# Minibinder swaps against a DUF2344 domain

An arginine on one of the target's helices, with a glutamate on either side, was the landmark of this site. The target was a DUF2344 domain-containing protein from a Clostridiales bacterium, and the binder had 76 residues. All structures and binding effects described here were predicted by computer, not measured in a laboratory.

Target sequence: MPVIRIEFTKEGNAKYISHLDLIRAIQRAVRRAGVPVEYSKGFNPHSKIAYGPALAVGISSSAEYLDMSLESPVEETGLVERLNSSLPAGIRVTAAKYLPDGAPSLNAVIGAAAYRITGRPAVWTQGLEQKLRDFFEKESIFIERTDKKGRKKQVDIKPMIAEIQKVLVTDGGVLLDVVLDTGSRSNLKPTDLVEALERDTDIQFQDVCIHRKGLFVKRGGRYFSPLELMN

Starting binder: GWRLEAKNGRYILTIADPEATSRGRPIRAILWFKEPYPADPADATPADRERLRARIRRELGEYLIDAEIDRIVDDL

Backbone model:
């Protein structure tokens, strides 16, 4: 059974749809496009589509991923065009590539996400950029996490900040480019980073916008697109 | 001004308190570099400087013209 990996956006007003509604939109588009997706066996079959890490409501993305198992191969350019005719505004397929046999799942390989975070400080103070630099240069940054049993623990998120790339302060506000650990092995939500940043710098941000620029396979300290197939 | 620092195997370019640029927009920026760069800036080759220039243009070209970028790189 061929498996095709699809890259798609979640932008504009589509950033406000839930993960479940995204799944429903994709399933509808697949059916309307006549894509020969494989279905599970049993009384209530479901389409065999695997999604990458969920994106919180309100966060936009240039590069989300899913894998589809197909009954038969389809030509990639035609598939992209047919899906895009049936997808809602802001959800747009940007690439499609067949996986080699035995390729691991998205959730087995994705380990990092790049984000752009913008916000306006509620109060403009001197040295904003230095305060932000000082935060990212701390040896440790602890936040409190609550487990499923209600127990509280301190977690050092510094190792989960894989990269700080840019701090930019203009008259329009603050822009941060960061790479964060993402996935089952290690995960830092960008909203948790912003909360820690606000707490530690005493800067309160208004109009916070978060955009996921990419999801990456983490290998040997380097980052690769999920569409880069080393075969 | 501006300054380039070496810290923990990375270079950090800071642009702080800049005068109004030729594009008329003041900026304050910090760029972190993972690319290889000599620990002593005096040892930087022309290729090292071109990589730095390219990164600054890519990240800050909306705010700085090439002449301003060239000055930053040449002064480091």
């Amino acid at each position: 059974m061929p498996v095709i990996r699809i890259e798609f956006t979640k932008e504009g007003n589509a950033k406000y749809i839930s993960h479940l509604d995204l799944i429903r939109a994709i399933q509808r588009a697949v059916r309307r496009a006549g894509v020969p997706v494989e279905y599970s066996k049993g009384f209530n079959p479901h389409s065999k589509i695997a999604y990458g890490p969920a994106l919180a409501v309100g966060i936009s993305s240039s590069a989300e991923y899913l894998d589809m198992s197909l009954e038969s191969p389809v030509e990639e350019t035609g598939l992209v065009e047919r899906l895009n005719s049936s997808l809602p505004a802001g959800i747009r397929v940007t690439a499609a590539k067949y996986l080699p046999d035995g390729a691991p799942s998205l959730n087995a390989v994705i380990g990092a996400a790049a984000y752009r975070i913008t916000g306006r400080p509620a109060v403009w103070t001197q040295g904003l950029e230095q305060k932000l630099r000082d935060f990212f240069e701390k040896e440790s940054i602890f936040i409190e996490r609550t487990d499923k049993k209600g127990r509280k623990k301190q977690v050092d998120i510094k190792p989960m900040i894989a990269e700080i790339q840019k701090v930019l302060v203009t008259d329009g506000g603050v822009l941060l480019d960061v790479v964060l650990d993402t996935g089952s092995r290690s995960n830092l939500k960008p909203t948790d980073l912003v909360e820690a940043l606000e707490r530690d710098t005493d800067i309160q941000f208004q109009d916070v916008c978060i955009h996921r620029k990419g999801l990456f396979v983490k290998r040997g300290g380097r980052y690769f697109s999920p569409l880069e197939l080393m075969n | 001004g501006w300054r380039l620092e070496a810290k923990n195997g990375r270079y950090i370019l800071t642009i702080a308190d800049p005068e109004a640029t030729s594009r008329g927009r003041p900026i304050r920026a910090i760029l972190w570099f993972k690319e290889p760069y000599p620990a002593d800036p005096a040892d930087a080759t022309p290729a090292d400087r071109e990589r730095l220039r390219a990164r600054i243009r890519r990240e800050l070209g909306e705010y700085l013209i090439d002449a301003e970028i060239d000055r930053i790189v040449d002064d480091l």

That arginine, target Arg133, lay between Glu129 and Glu137 and formed a salt bridge with binder Glu5. Nearby, the binder's third strand paired with a target strand, through backbone hydrogen bonds from binder Arg28, Ile30 and Trp32 to target Val169, Val167 and Gln165, respectively.

Each variant was built on the best design so far. Swaps always refer to binder residues.

## Ile12Val and Ala29Phe

Ile12Val with Ala29Phe yielded a binder predicted to grip the target far less firmly than the starting design. On the second strand, Val12 still lay against target Arg133, as isoleucine had. On the third, Ala29 had only grazed target Val167 and Leu168, whereas Phe29 pressed on Leu168, and binder Trp32 lost its packing against target Gln165. The ring may have crowded the paired strands. Neither swap was kept.

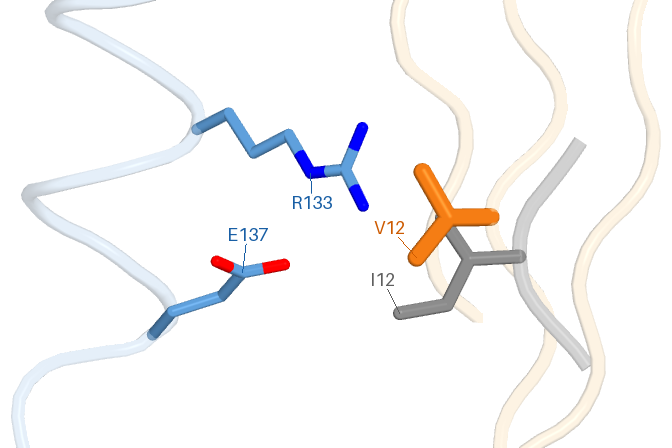
Ile12Val beside target Arg133 and Glu137, with the old side chain gray, the new one orange and target residues blue. In every panel, a dashed line is a polar contact in that particular model; a bond that most other predictions lack is treated as absent in the text.

## Arg28His and Lys34Arg

For Arg28His with Lys34Arg, predicted affinity was similar to that of the starting design. His28 replaced the salt bridge to target Glu129 with a hydrogen bond and retained the backbone bond to Val169. In the loop after the third strand, Arg34 bridged to target Glu163 as lysine had. Both acids still had polar partners, which may explain the tie. The starting design stayed in place.

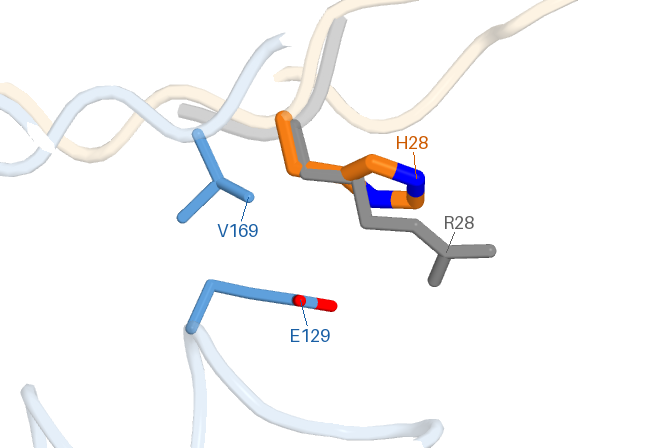
Arg28His with target Glu129 and Val169.

## Ile30Tyr and Trp32Arg

After Ile30Tyr and Trp32Arg, the modelled interface was plausibly much less stable, and the binder could not be placed reliably. Ile30 had rested against target Glu129 and Arg133, while Trp32 had covered Arg133 and the stretch from Ile164 to Val167. Putting a positive charge near Arg133 in place of a broad ring could have been costly, but the two effects could not be separated. Both swaps were dropped.

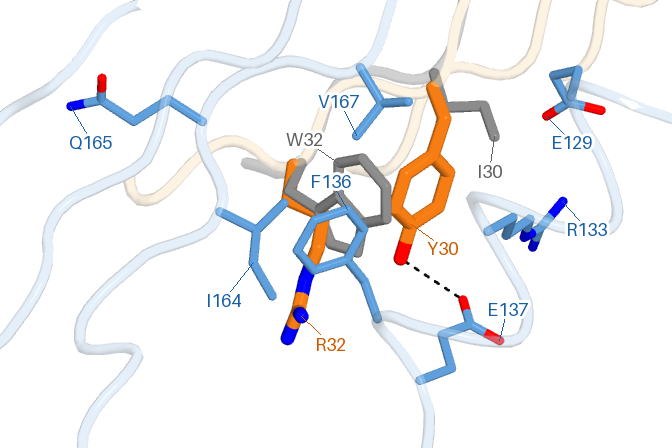
Ile30Tyr and Trp32Arg with target Glu129, Arg133, Phe136, Glu137 and nearby strand residues.

## Trp32Phe and Tyr63Phe

With Trp32Phe and Tyr63Phe, computed binding came out weaker than for the starting design. Phe32 reached only target Ile164, giving up the tryptophan's wider packing and its backbone bond to Gln165. Loop residue Phe63 touched target Leu168 and Thr170 just as tyrosine had. This suggested that the smaller ring at 32 could not span the target's helix and strand. The pair was discarded.

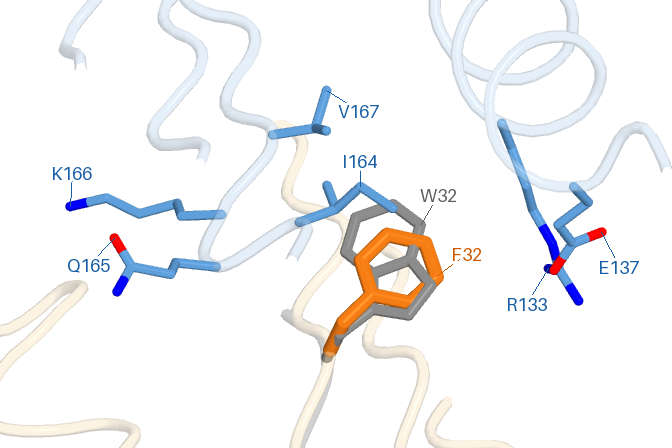
Trp32Phe with target Arg133, Glu137 and Ile164 through Val167.

## Arg25Gln and Pro26Arg

The variant with Arg25Gln and Pro26Arg was predicted to bind tighter than the starting design. Both positions lay in the loop before the third strand. Arg25 had made no lasting contact, while Gln25 brushed target Thr170. Pro26 had lightly touched target Val169 and Thr170, and Arg26 extended that touch to Asp171. A positive charge nearer this acid may have helped, although the contacts were faint. The pair was carried forward, making this the best design so far.

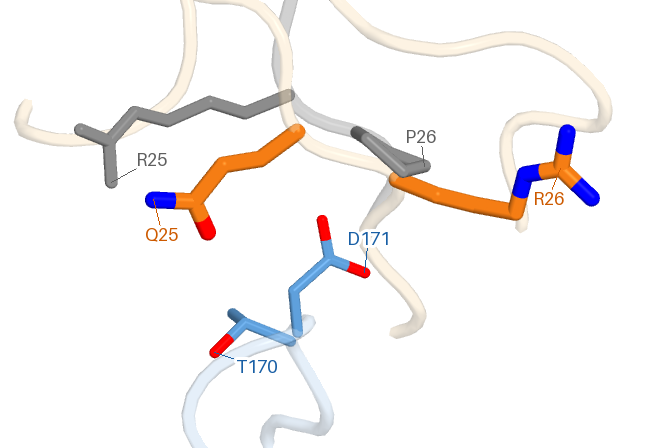
Pro26Arg and Arg25Gln near target Thr170 and Asp171.

## Asp17Trp and Pro46Asp

Asp17Trp with Pro46Asp yielded a binder expected to hold the target more firmly than the best design so far. Neither position 17, in a loop, nor position 46, in the binder's helix, touched the target consistently before or after, so contacts did not explain the gain. Both swaps joined Gln25 and Arg26 in the best design so far.

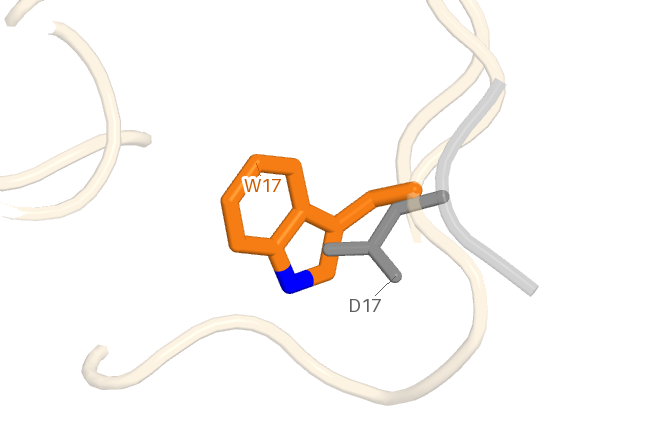
Asp17Trp, with no target residue close enough to be drawn.

## Arg10Phe and Leu31Phe

Predicted affinity with Arg10Phe and Leu31Phe was close to that of the best design so far. On the second strand, Arg10 had skimmed target Ala162, Glu163 and Ile164, and Phe10 let these marginal contacts go. On the third, Phe31 lay against target Lys166 as leucine had. Either hydrophobic side chain could presumably rest on the lysine's carbon chain. Neither swap was adopted.

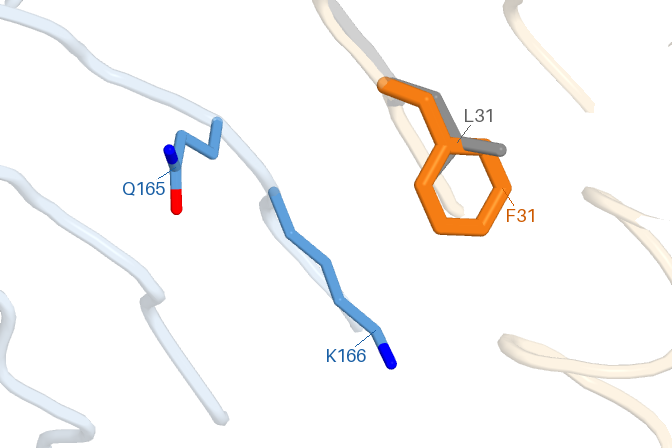
Leu31Phe with target Gln165 and Lys166.

## Ile12Ser and Ile30Trp

Following Ile12Ser and Ile30Trp, the predicted interface was plausibly far less stable than that of the best design so far. Ser12 lost the isoleucine's contact with target Arg133. Trp30 stayed on Arg133 but left Glu129 for Glu137 and Val167. Binder Thr14 gained a hydrogen bond to Arg133, while Trp32 lost its packing on target Gln165. Shrinking one side chain and enlarging the other may have spoiled the fit around the arginine. Both were set aside.

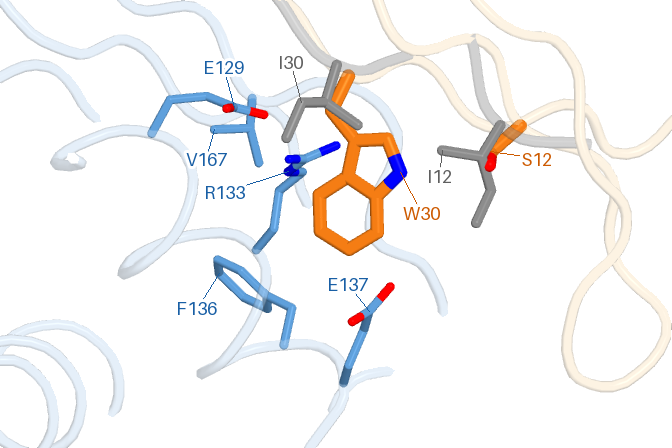
Ile30Trp and Ile12Ser with target Glu129, Arg133, Phe136, Glu137 and Val167.

## Arg28Tyr and Ala29Tyr

With Arg28Tyr and Ala29Tyr, modelled binding came out much weaker than for the best design so far. Tyr28 kept its backbone bond to target Val169 and still touched Glu129, but could not form the salt bridge. Tyr29 leaned on target Leu168, as Phe29 had. Binder Arg26 gained a salt bridge to target Asp171. Since His28 had been tolerated without a salt bridge, bulk at 29 seemed the likelier problem. The swaps were not retained.

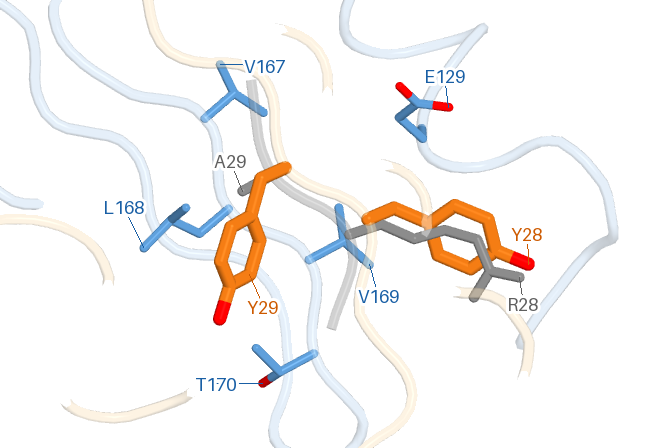
Arg28Tyr and Ala29Tyr with target Glu129 and Val167 through Thr170.

## Ile12Val and Leu60Ile

The Ile12Val and Leu60Ile variant was predicted to bind about as well as the best design so far. Val12 touched target Arg133 more lightly than isoleucine had, and Ile60, in the binder's helix, loosened the leucine's contact with target Leu168. Possibly in compensation, binder Thr14 hydrogen-bonded to Arg133 and Ile27 settled against Leu168. Tolerance of Val12 here pointed to Ala29Phe as the main liability in the first variant. Neither swap was carried forward.

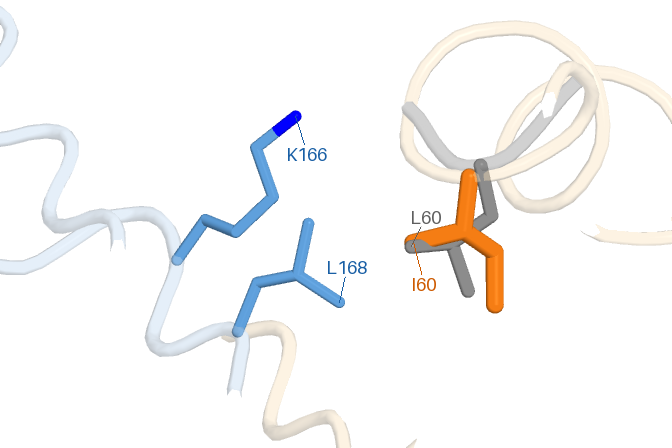
Leu60Ile with target Lys166 and Leu168.

## Ala29Tyr and Tyr63Gln

Ala29Tyr with Tyr63Gln gave a binder computed to grip far less firmly than the best design so far, with no dependable placement on the target. Ala29 had sat just within reach of target Val167 and Leu168, and Tyr63 had covered Leu168 and Thr170. Crowding at 29 again fitted the result, though losing the ring at 63 might have contributed. Both swaps were dropped.

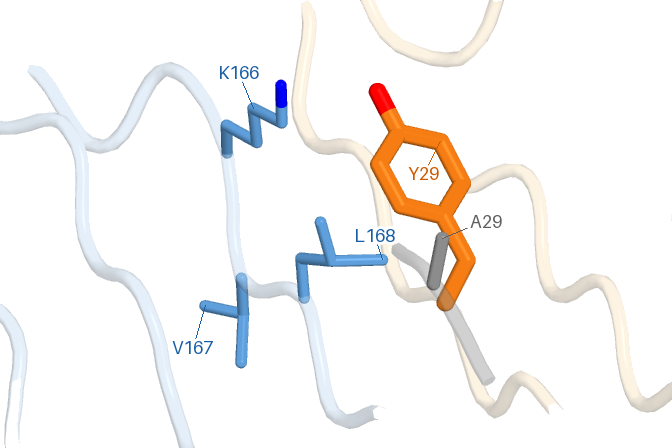
Ala29Tyr with target Lys166, Val167 and Leu168.

## Ile12Asp and Ile30Arg

For Ile12Asp with Ile30Arg, predicted affinity was far lower than for the best design so far. Despite its opposite charge, Asp12 lost contact with target Arg133. Arg30 bridged to target Glu137 but brought a like charge against Arg133. The salt bridges from binder Glu5, Lys7 and Arg28 to target Arg133, Glu137 and Glu129, respectively, disappeared. The new charges apparently disturbed a network that the two nonpolar isoleucines had accommodated. The pair was discarded.

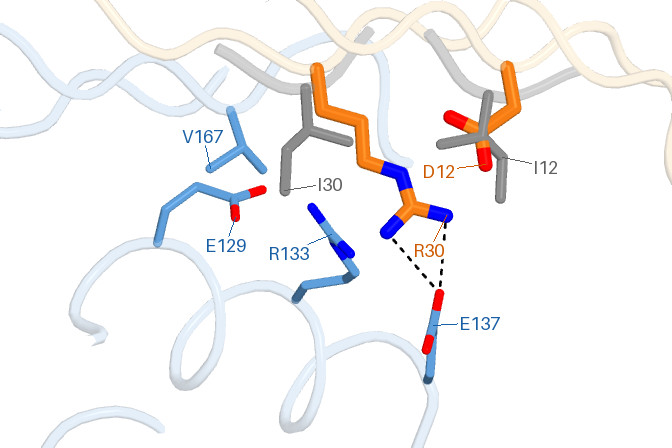
Ile30Arg and Ile12Asp with target Glu129, Arg133, Glu137 and Val167.

## Leu60Val and Tyr63Asn

After Leu60Val and Tyr63Asn, the modelled interface was plausibly as stable as before. The shorter Val60 only skimmed target Leu168, and Asn63 kept just a faint touch on Leu168 and Thr170. Binder Ile27 shifted from Thr170 to Leu168, perhaps making up the difference. A ring at 63 thus looked dispensable, which cast more suspicion on its earlier partners, Trp32Phe and Ala29Tyr. The best design so far was unchanged.

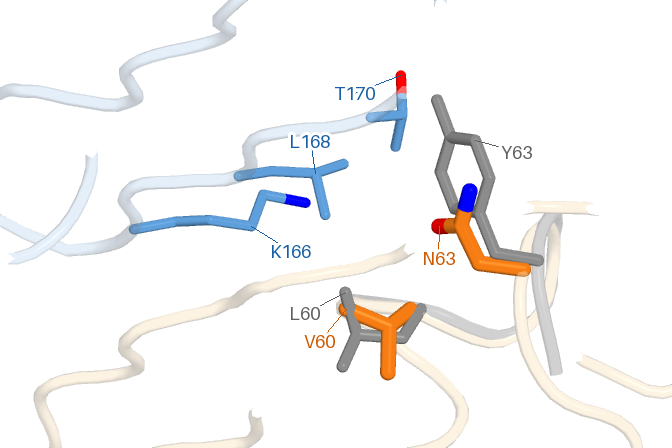
Tyr63Asn and Leu60Val with target Lys166, Leu168 and Thr170.

## Arg28Leu and Ile30Tyr

With Arg28Leu and Ile30Tyr, predicted binding came out weaker than for the best design so far. Leu28 touched target Glu129 without offering it a polar partner. Tyr30 kept the isoleucine's contacts and added packing against target Val167, and both backbone bonds survived. Binder Arg26 and Arg10 gained salt bridges to target Asp171 and Glu137, respectively, though Arg10 also approached the like-charged Lys158. Either the lost polar pairing or the added bulk could have been responsible. Neither swap was kept.

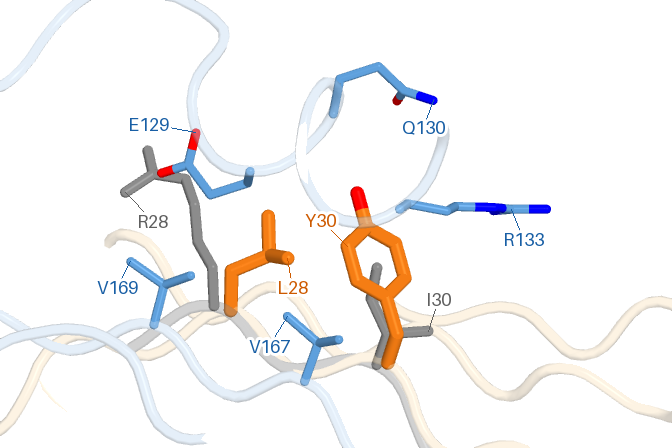
Ile30Tyr and Arg28Leu with target Glu129, Gln130, Arg133, Val167 and Val169.

## Gln25Lys and Leu31Asn

The Gln25Lys and Leu31Asn variant was expected to bind much more weakly than the best design so far, and its position on the target was uncertain. Gln25 had only brushed target Thr170 and Asp171, whereas Leu31 had lain against Lys166. Arginine at 25 and phenylalanine at 31 had both been compatible with the modelled complex, so the likelier cause was the small, polar Asn31, a residue that also tends to suit strands poorly. Both swaps were set aside.

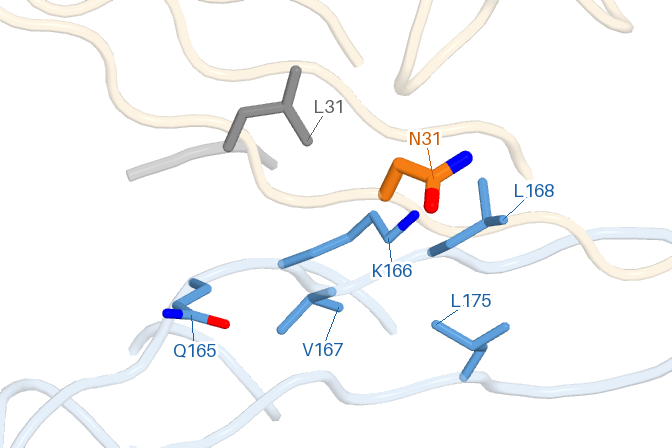
Leu31Asn, with the variant overlaid on the earlier design's pose, beside target Gln165 through Leu168 and Leu175.

## The resulting design

The best design overall carried Asp17Trp, Arg25Gln, Pro26Arg and Pro46Asp. It was predicted to bind far better than the starting design, with a confidently modelled interface in which Arg26 rested against target Asp171.

Final binder: GWRLEAKNGRYILTIAWPEATSRGQRIRAILWFKEPYPADPADATDADRERLRARIRRELGEYLIDAEIDRIVDDL

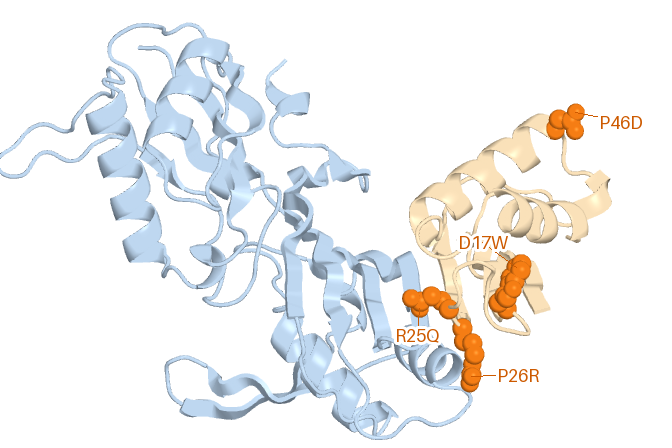
The whole final complex, with the target pale blue, the binder pale orange and side chains that differ from the start as orange spheres.

## What the target wanted from a binder

The predictions favored a binder strand paired with target Gln165, Val167 and Val169. Along it, they favored arginine or histidine at 28 facing Glu129, a small residue at 29, isoleucine at 30 against Arg133, leucine or phenylalanine at 31 against Lys166, and tryptophan at 32 spanning helix and strand. Isoleucine or valine suited position 12. Around this core, binder Glu5, Lys7, Glu59 and a basic residue at 34 complemented target Arg133, Glu137, Lys166 and Glu163, respectively.

Positions 10, 60 and 63 were more forgiving. The predicted gains came from the periphery, with Gln25 and Arg26 near target Thr170 and Asp171, and Trp17 and Asp46 out of contact. The predictions disfavored aromatics at 29, rings or positive charge at 30, serine or aspartate at 12, asparagine at 31, and replacing Trp32. Because every swap came with a partner, these preferences for single positions remained inferences.